Engineer: An aspartate stands out on a strand at the edge of this largely helical site. The target is the archaeal molybdopterin biosynthesis enzyme MoaB: MTHKHQKETECKIKIITVSDTRNIEKDKSGDKIQEILNDKKHTIDRTIIKDNKTQIINKISQKYDLIIYCGGTGISKRDVTVEAIKPLLDKEITGFAQYFRSKSFEEVGSRAILTRAIGGVINNTLVFALPGSVNAAKTGAKIIKKELNHLMYHIKQ
The starting design is a 66-residue minibinder: NYENGDFTPAELARFAARLDRQLGRVNRQMSRAIQRGDSEAVYDRLVDEFIRLYQQYRVVRRKMAQ

Structure prediction before any mutation:
């Protein structure tokens, strides 16, 4: 019964903005993710890194329950977040990408075909990569927030 | 390599520990390369090595769970 296992669980969260140009004062997408996931029992750490596979992989850490990468999920040469994360997923949560794209179609129409959001598990850590726009980051964070307790229950088995 | 053998639980545990140490070493090399601002060629080699080791580590862990 999923309701039995939805007791409030502390979640250690890392939000990593992937951008060659942003700093913390100009990171509205990271701000939105933090706002949506904010809860008194969670801890949220923030950082900004470059569009670089080495930096992306180097930030994977088992000390967090949830890591959210924001940015670098497009199809340009500099977009490397999916290419860095996908080979390392122990299990991909393919339903996340499918549902995210469905919501994106409602919001931006056919432009959503460019979206390569992904979610999964690396060891005992949930890992998601979201597009860098504020609206896409908001959409992804809302999905993650809604399912977080359920996801945490399953990765702890 | 690890995919093609029948191994005891003790052997699998040793392989996992070795791969974990190798992954830690490559991760430290990545941290140093980032700090030094090394070339993209250095970054590419380290990423490729990390992914290869992790995929081997995943195989070993899956066999340990069987």
């Amino acid at each position: 019964m999923t309701h039995k296992h939805q007791k409030e669980t502390e979640c250690k969260i890392k939000i990593i903005t992937v951008s060659d140009t942003r700093n913390i004062e100009k990171d509205k997408s990271g701000d939105k993710i933090q706002e949506i996931l904010n809860d008194k029992k969670h801890t949220i750490d923030r950082t900004i890194i470059k569009d670089n596979k080495t930096q992306i992989i180097n930030k994977i850490s088992q000390k967090y329950d949830l890591i959210i990468y924001c940015g670098g999920t497009g199809i340009s040469k500099r977009d490397v977040t999916v290419e860095a994360i996908k080979p390392l997923l122990d299990k991909e949560i393919t339903g996340f990408a499918q549902y995210f794209r469905s919501k994106s179609f409602e919001e931006v129409g056919s432009r959503a075909i460019l979206t390569r959001a992904i979610g999964g598990v690396i060891n005992n850590t949930l890992v998601f990569a979201l597009p860098g726009s504020v609206n896409a980051a908001k959409t992804g964070a809302k999905i993650i927030k809604k399912e977080l307790n359920h996801l945490m229950y399953h990765i702890k088995q | 390599n690890y995919e093609n053998g029948d191994f005891t639980p003790a052997e699998l545990a040793r392989f996992a520990a070795r791969l974990d140490r190798q992954l830690g070493r490559v991760n430290r090399q990545m941290s140093r390369a980032i700090q030094r601002g090394d070339s993209e060629a250095v970054y590419d080699r380290l990423v490729d090595e990390f992914i290869r080791l992790y995929q081997q580590y995943r195989v070993v862990r899956r066999k340990m769970a069987q």
How do they meet?

Analyst: Every structure and binding outcome here is computed rather than measured. The binder's first helix lies against target Thr54, Ile57 and Asn58. Its second runs from Thr54 past Pro87 and Leu88 to that aspartate, Asp90.

Engineer: How would you categorise Y43Q, in the second helix?

Analyst: Strongly affinity-enhancing, by prediction. Binder Tyr43 packs on target Thr54 and makes a backbone hydrogen bond with it. Glutamine still packs there and hydrogen-bonds to both Thr54 and Asn52, so a flexible amide seems to suit this polar end of the site. This becomes the working design.

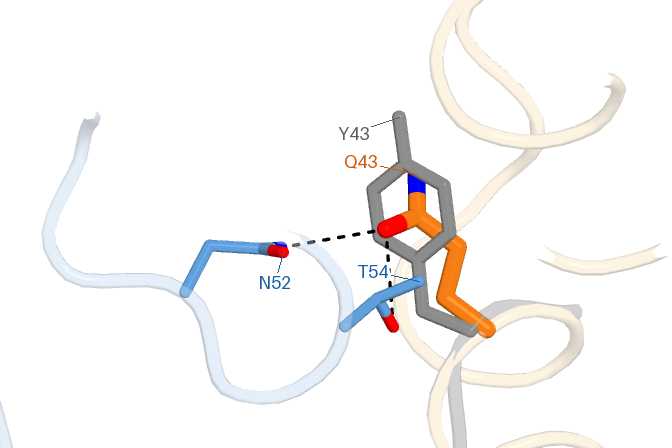
Y43Q beside target Asn52 and Thr54, with the old side chain gray, the new one orange and target residues blue. Throughout, dashed lines are the polar contacts of just the one model drawn; the discussion ignores those that don't recur across predictions.

Engineer: Could N27I, in the first helix, boost affinity?

Analyst: No, it is predicted to reduce binding. Binder Asn27 hydrogen-bonds to target Asn58. Isoleucine has no polar group to replace that bond and only grazes Ile57, which probably explains the loss.

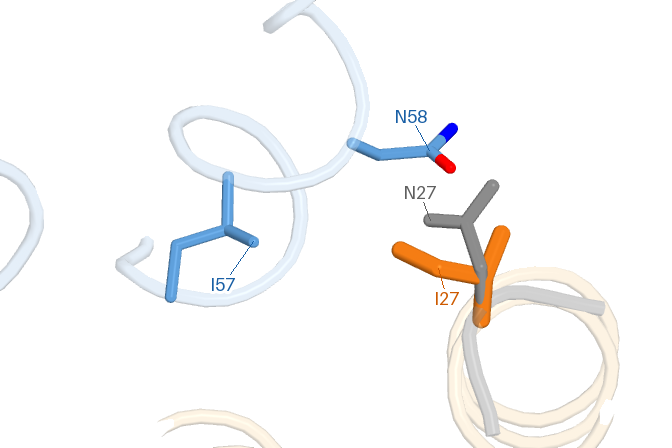
N27I with target Ile57 and Asn58.

Engineer: What are M30E and R61K together likely to do?

Analyst: Diminish predicted binding sharply. Binder Met30 packs on target Thr54 and Ile57, while Arg61 forms a salt bridge with Asp90 and a hydrogen bond to Asn123. The variant has no reliable placement. A charge against Ile57 could be costly, as could losing arginine's branched tip, but the effects can't be separated.

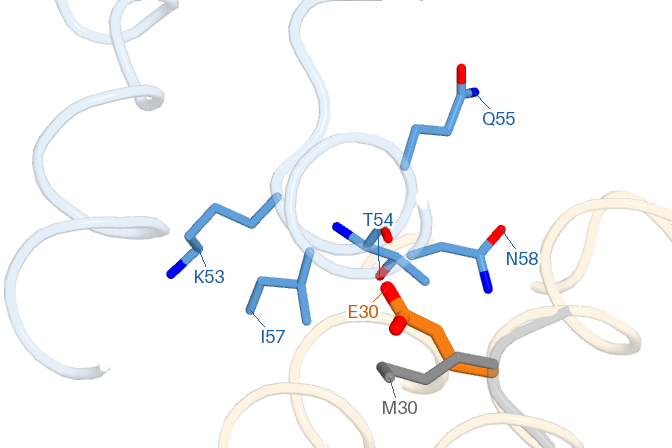
M30E laid onto the earlier design's pose, near target Thr54, Ile57 and Asn58.

Engineer: Is the variant with Q43E and I51V worse than the working design?

Analyst: No, they are comparable in the predictions. Binder Glu43 keeps the hydrogen bond to target Asn52 and the packing on Thr54, but not the bond to Thr54. Binder Ile51 packs on Ile57 and Pro87, whereas the shorter valine just brushes Pro87 and Leu88. The pair is tolerated but not kept.

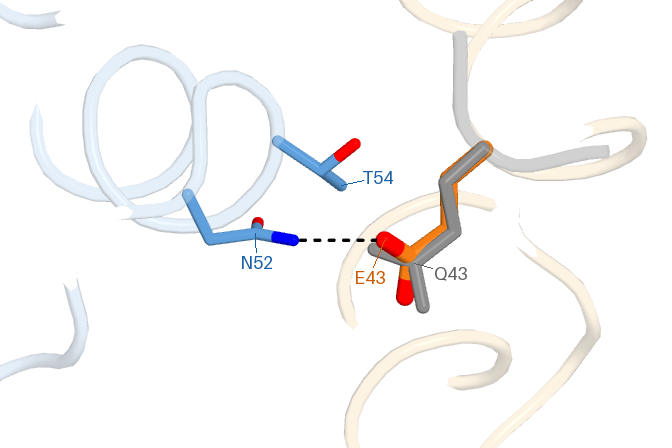
Q43E with target Asn52 and Thr54.

Engineer: Would N27D with Q55N raise or lower binding?

Analyst: Lower it greatly, the prediction says, leaving no dependable pose. Binder Gln55 hardly reaches target Pro87, while Asn27 bonds to target Asn58. That makes the aspartate, which cannot donate a side-chain hydrogen bond, the likelier cause, though it isn't isolated.

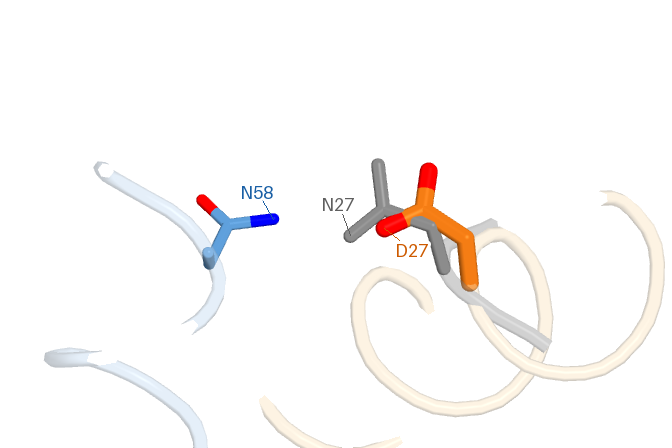
N27D with target Asn58.

Engineer: How would you categorise M30L?

Analyst: Strongly affinity-reducing, as computed. Binder Met30 lies on target Thr54 and Ile57, and with leucine the model cannot settle on a complex. Both are hydrophobic, so methionine's long, unbranched shape may be what fits here.

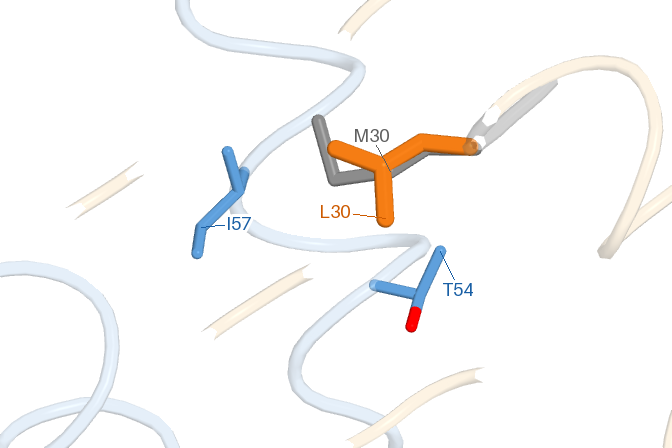
M30L with target Thr54 and Ile57.

Engineer: Could I51F strengthen binding?

Analyst: No, it is expected to weaken it. The ring keeps binder Ile51's contacts with target Ile57 and Pro87, and adds Ala84 and Leu88. But elsewhere, packing is lost between binder Met30 and Ile57, binder Ile34 and Asn58, and binder Gln43 and Thr54. The bulk may be nudging the helices out of place.

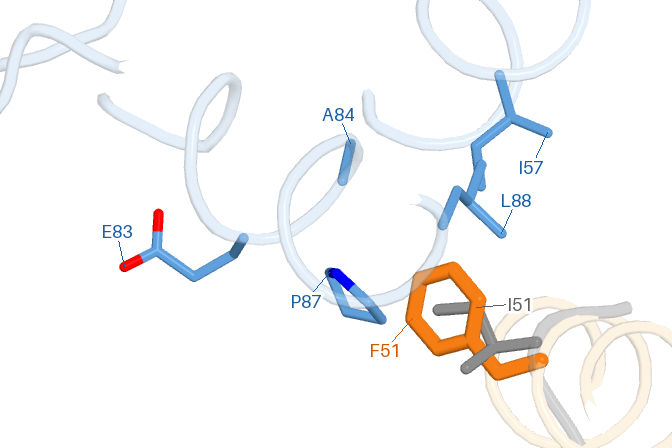
I51F among target Ile57, Ala84, Pro87 and Leu88.

Engineer: What are S31E and D44S likely to do?

Analyst: Next to nothing, by prediction. Binder Ser31's hydrogen bond to target Asn58 gives way to a glancing contact from glutamate. Binder Asp44 only skims Lys53, and serine makes no lasting contact. Both positions look peripheral, and the working design stays.

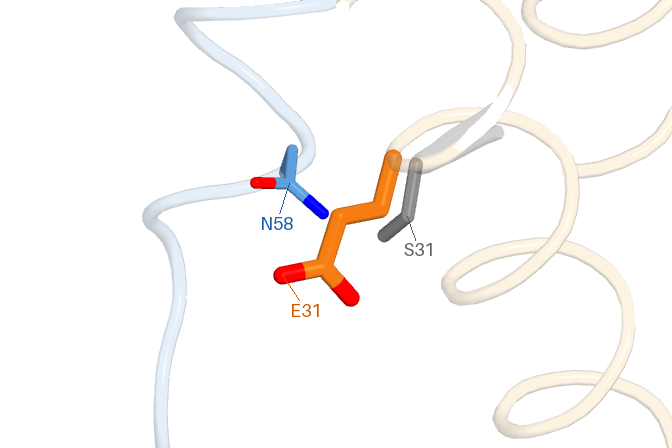
S31E with target Asn58.

Engineer: Is the variant with S31I and Y54H worse?

Analyst: No, predicted binding is comparable. Binder Ile31 only brushes target Asn58, where serine makes a hydrogen bond. Binder His54, like tyrosine, packs on Leu88 and bonds to Asp90, and it adds a bond to Leu88's backbone. That may offset the losses, which include binder Asn27's bond to Asn58 and Ile51's packing on Ile57. Neither change is kept.

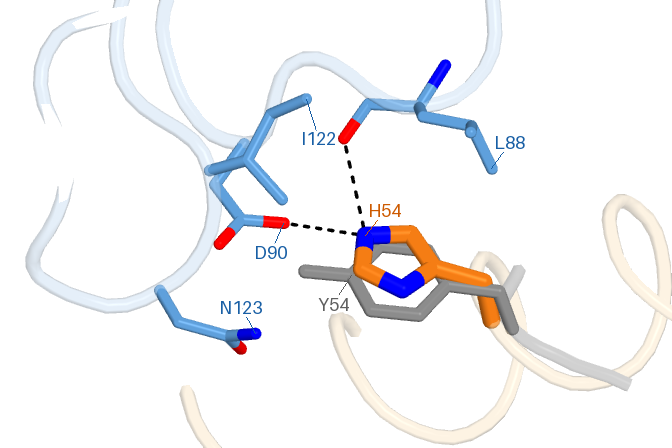
Y54H with target Leu88, Asp90, Ile122 and Asn123.

Engineer: Would R58Y with R62I raise or lower binding?

Analyst: Lower it, according to the model. Binder Arg58 hydrogen-bonds to the backbone of target Pro87 and Leu89, and Arg62 to that of Asp90. Tyr58 still packs on Asp90 but bonds only to its backbone, and Ile62 has no steady partner. Binder Tyr54 gains packing on Ile122, apparently too little to replace arginines, which suit exposed backbone carbonyls.

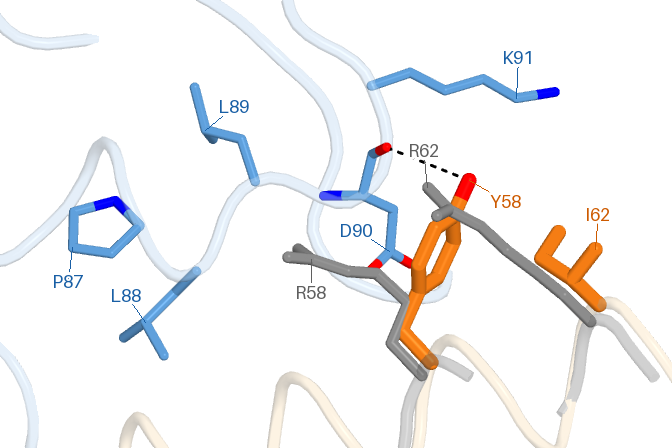
R58Y and R62I with target Pro87, Leu89 and Asp90.

Engineer: How would you categorise D44Q with F50Y?

Analyst: Strongly affinity-enhancing, in the prediction. The local contacts don't explain it: binder position 44 still only skims target Lys53, and Tyr50 packs on Ile57 and Leu88 as phenylalanine does. However, binder Tyr54 gains packing on Asp90 and Ile122 and a hydrogen bond to Asn123's backbone, suggesting a better-seated helix. Neither change can take sole credit, and both join the working design.

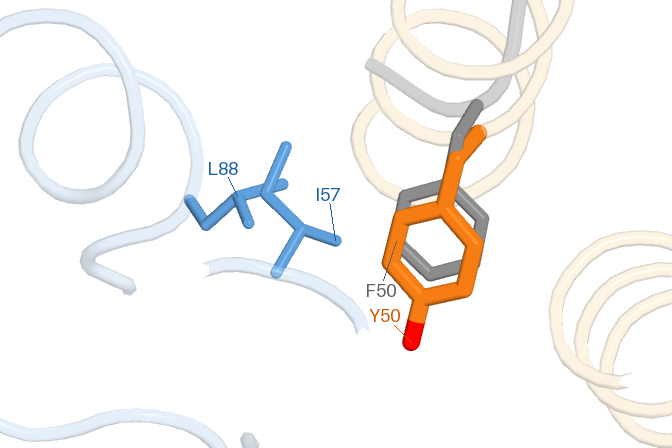
F50Y with target Ile57 and Leu88.

Engineer: Could N27D with Q55K boost affinity?

Analyst: No, predicted binding drops steeply. Binder Asp27 keeps a hydrogen bond to target Asn58 but loses the backbone one that Asn27 makes. Binder Lys55, like glutamine, hardly reaches Pro87, and Ile51 loses its packing on Leu88. Both variants carrying Asp27 fare badly, which points to it without proving the case.

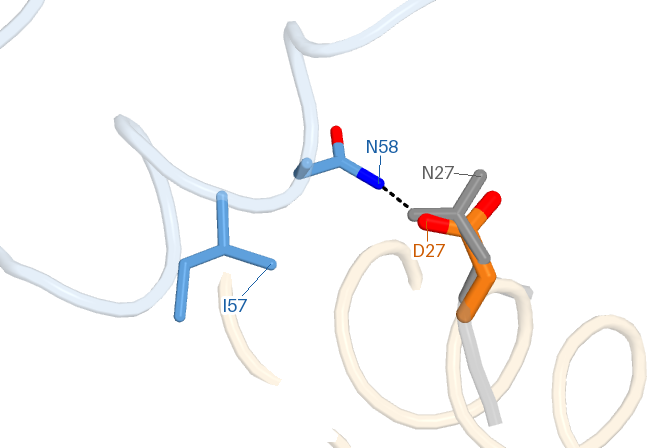
N27D with target Ile57 and Asn58.

Engineer: What are Y54N and R61H likely to do?

Analyst: Diminish binding greatly, as modelled. Binder Asn54 keeps only the packing on target Leu88, giving up tyrosine's contacts with Asp90, Ile122 and Asn123. His61 holds neither Asp90 nor Asn123, so the salt bridge goes. Binder Arg58 and Arg62 also lose bonds to the backbone of Leu89 and Asp90, and Ile51 leaves Ile57. The shorter side chains probably can't span the gap.

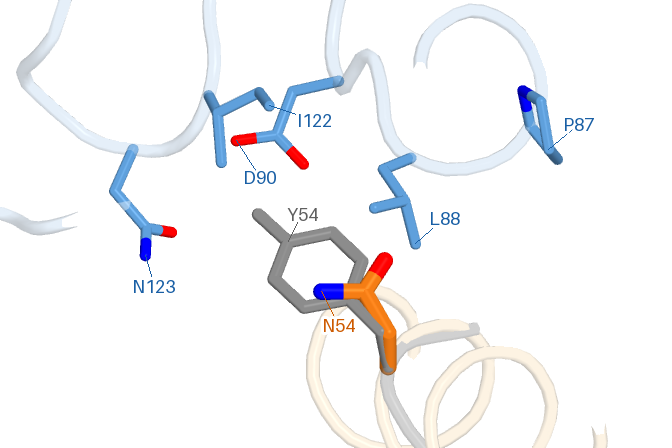
Y54N with target Leu88, Asp90, Ile122 and Asn123.

Engineer: Is the variant with V47T and I51T worse?

Analyst: Yes, it is predicted to be worse. Binder Val47 packs on target Lys53, Thr54 and Ile57, whereas threonine only hydrogen-bonds to Thr54. Binder Thr51 keeps Leu88 but loses Ile57 and Pro87. Nearby contacts rearrange, and binder Gln43 loses its bond to Asn52. Polar side chains seem a poor cover for this hydrophobic patch.

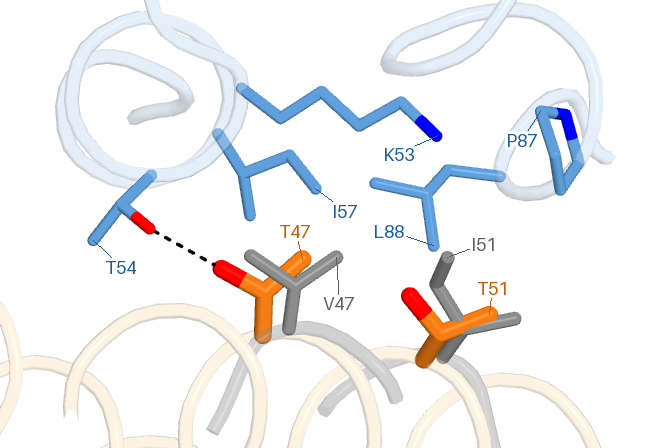
V47T and I51T with target Lys53, Thr54, Ile57, Pro87 and Leu88.

Engineer: Would Y50F with R61L raise or lower binding?

Analyst: Lower it substantially, by prediction. Binder Phe50 still packs on target Ile57 and Leu88, but Leu61 cannot form the salt bridge to Asp90 and only grazes Asn123. Binder Tyr54 also loses its packing on Asp90 and Ile122 and its bond to Asn123. Those contacts arrive in the variant that introduces Tyr50, so either change could contribute.

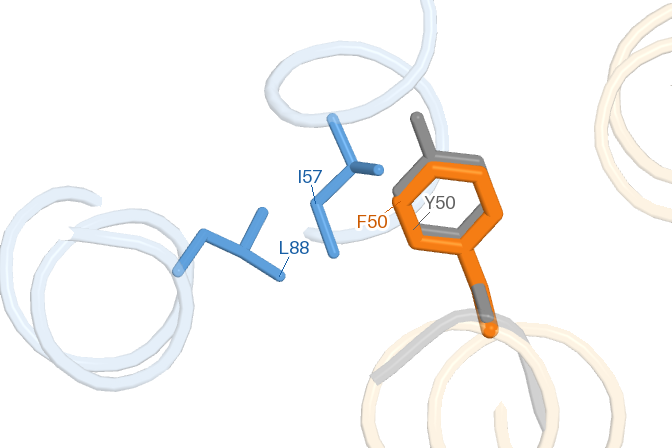
Y50F with target Ile57 and Leu88.

Engineer: How would you categorise R58Y alone?

Analyst: Strongly affinity-reducing, as computed. Binder Tyr58 packs on target Asp90 but lacks arginine's bonds to the backbone of Pro87 and Leu89. Binder Arg62 also loses its bond to Asp90, and a new one from binder Gln55 to Pro87's backbone doesn't compensate. With this change isolated, arginine's hydrogen-bond donors look important.

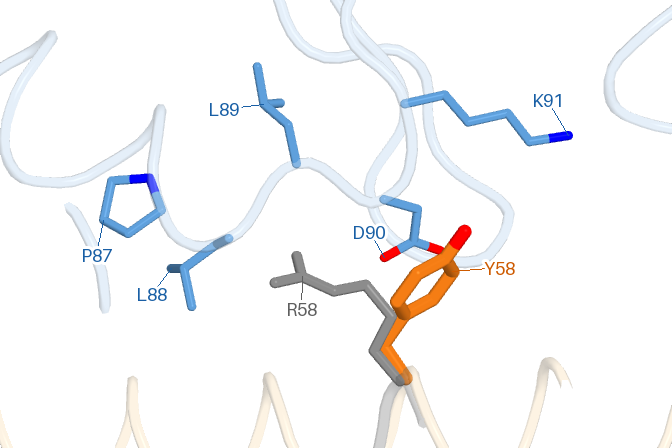
R58Y with target Pro87, Leu89 and Asp90.

Engineer: Could V47W improve binding?

Analyst: No, a large fall is predicted. Binder Trp47 keeps valine's contacts with target Lys53 and Ile57 but swaps Thr54 for Ala84. The second helix gains hydrogen bonds to the backbone of Pro87 and Leu88, while in the first, Met30 loses Ile57, Ser31 loses Asn58 and Ile34 loses target Gln55. The large ring probably levers that helix away.

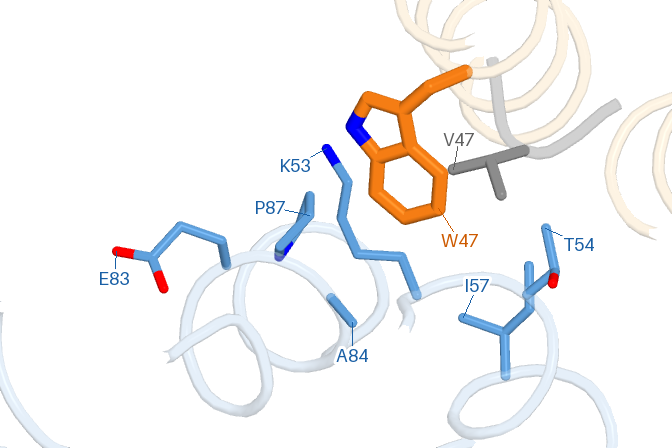
V47W with target Lys53, Thr54, Ile57 and Ala84.

Engineer: Which design comes out best overall?

Analyst: The one carrying Y43Q, D44Q and F50Y, with a confidently modelled interface and far better predicted binding than the start: NYENGDFTPAELARFAARLDRQLGRVNRQMSRAIQRGDSEAVQQRLVDEYIRLYQQYRVVRRKMAQ

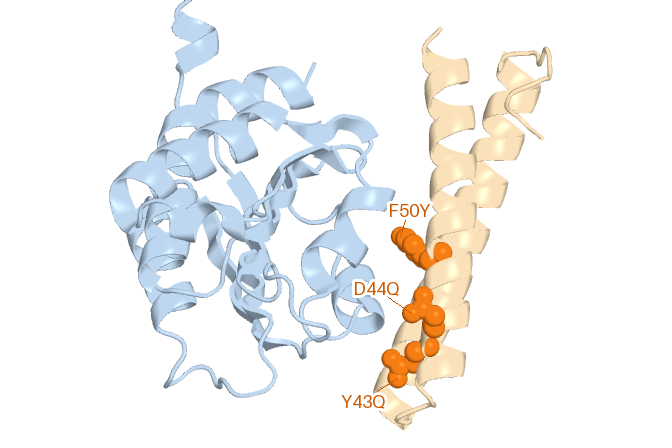
The final complex, with the target pale blue, the binder pale orange and the side chains that differ from the start as orange spheres.

Engineer: So what does this target want from a binder?

Analyst: The predictions favor a snug hydrophobic middle with polar ends. Over target Thr54, Ile57, Pro87 and Leu88, they favor binder Met30, Ile34, Val47 and Ile51, plus an aromatic at 50, best as tyrosine alongside Gln44. At one end, they favor binder Asn27 facing Asn58 and a flexible polar residue such as Gln43 facing Asn52. Around Asp90, they favor a hydrogen-bonding ring at binder position 54, Arg58 and Arg62 for the target's backbone, and Arg61 for the salt bridge, though the last two are changed only in pairs.

Binder positions 31 and 44 look more tolerant. The predictions argue against bulky rings at 47 or 51, threonine at both, leucine at 30, and replacing Asn27 or the arginines. New contacts seem to help little when they cost the binder its hold elsewhere.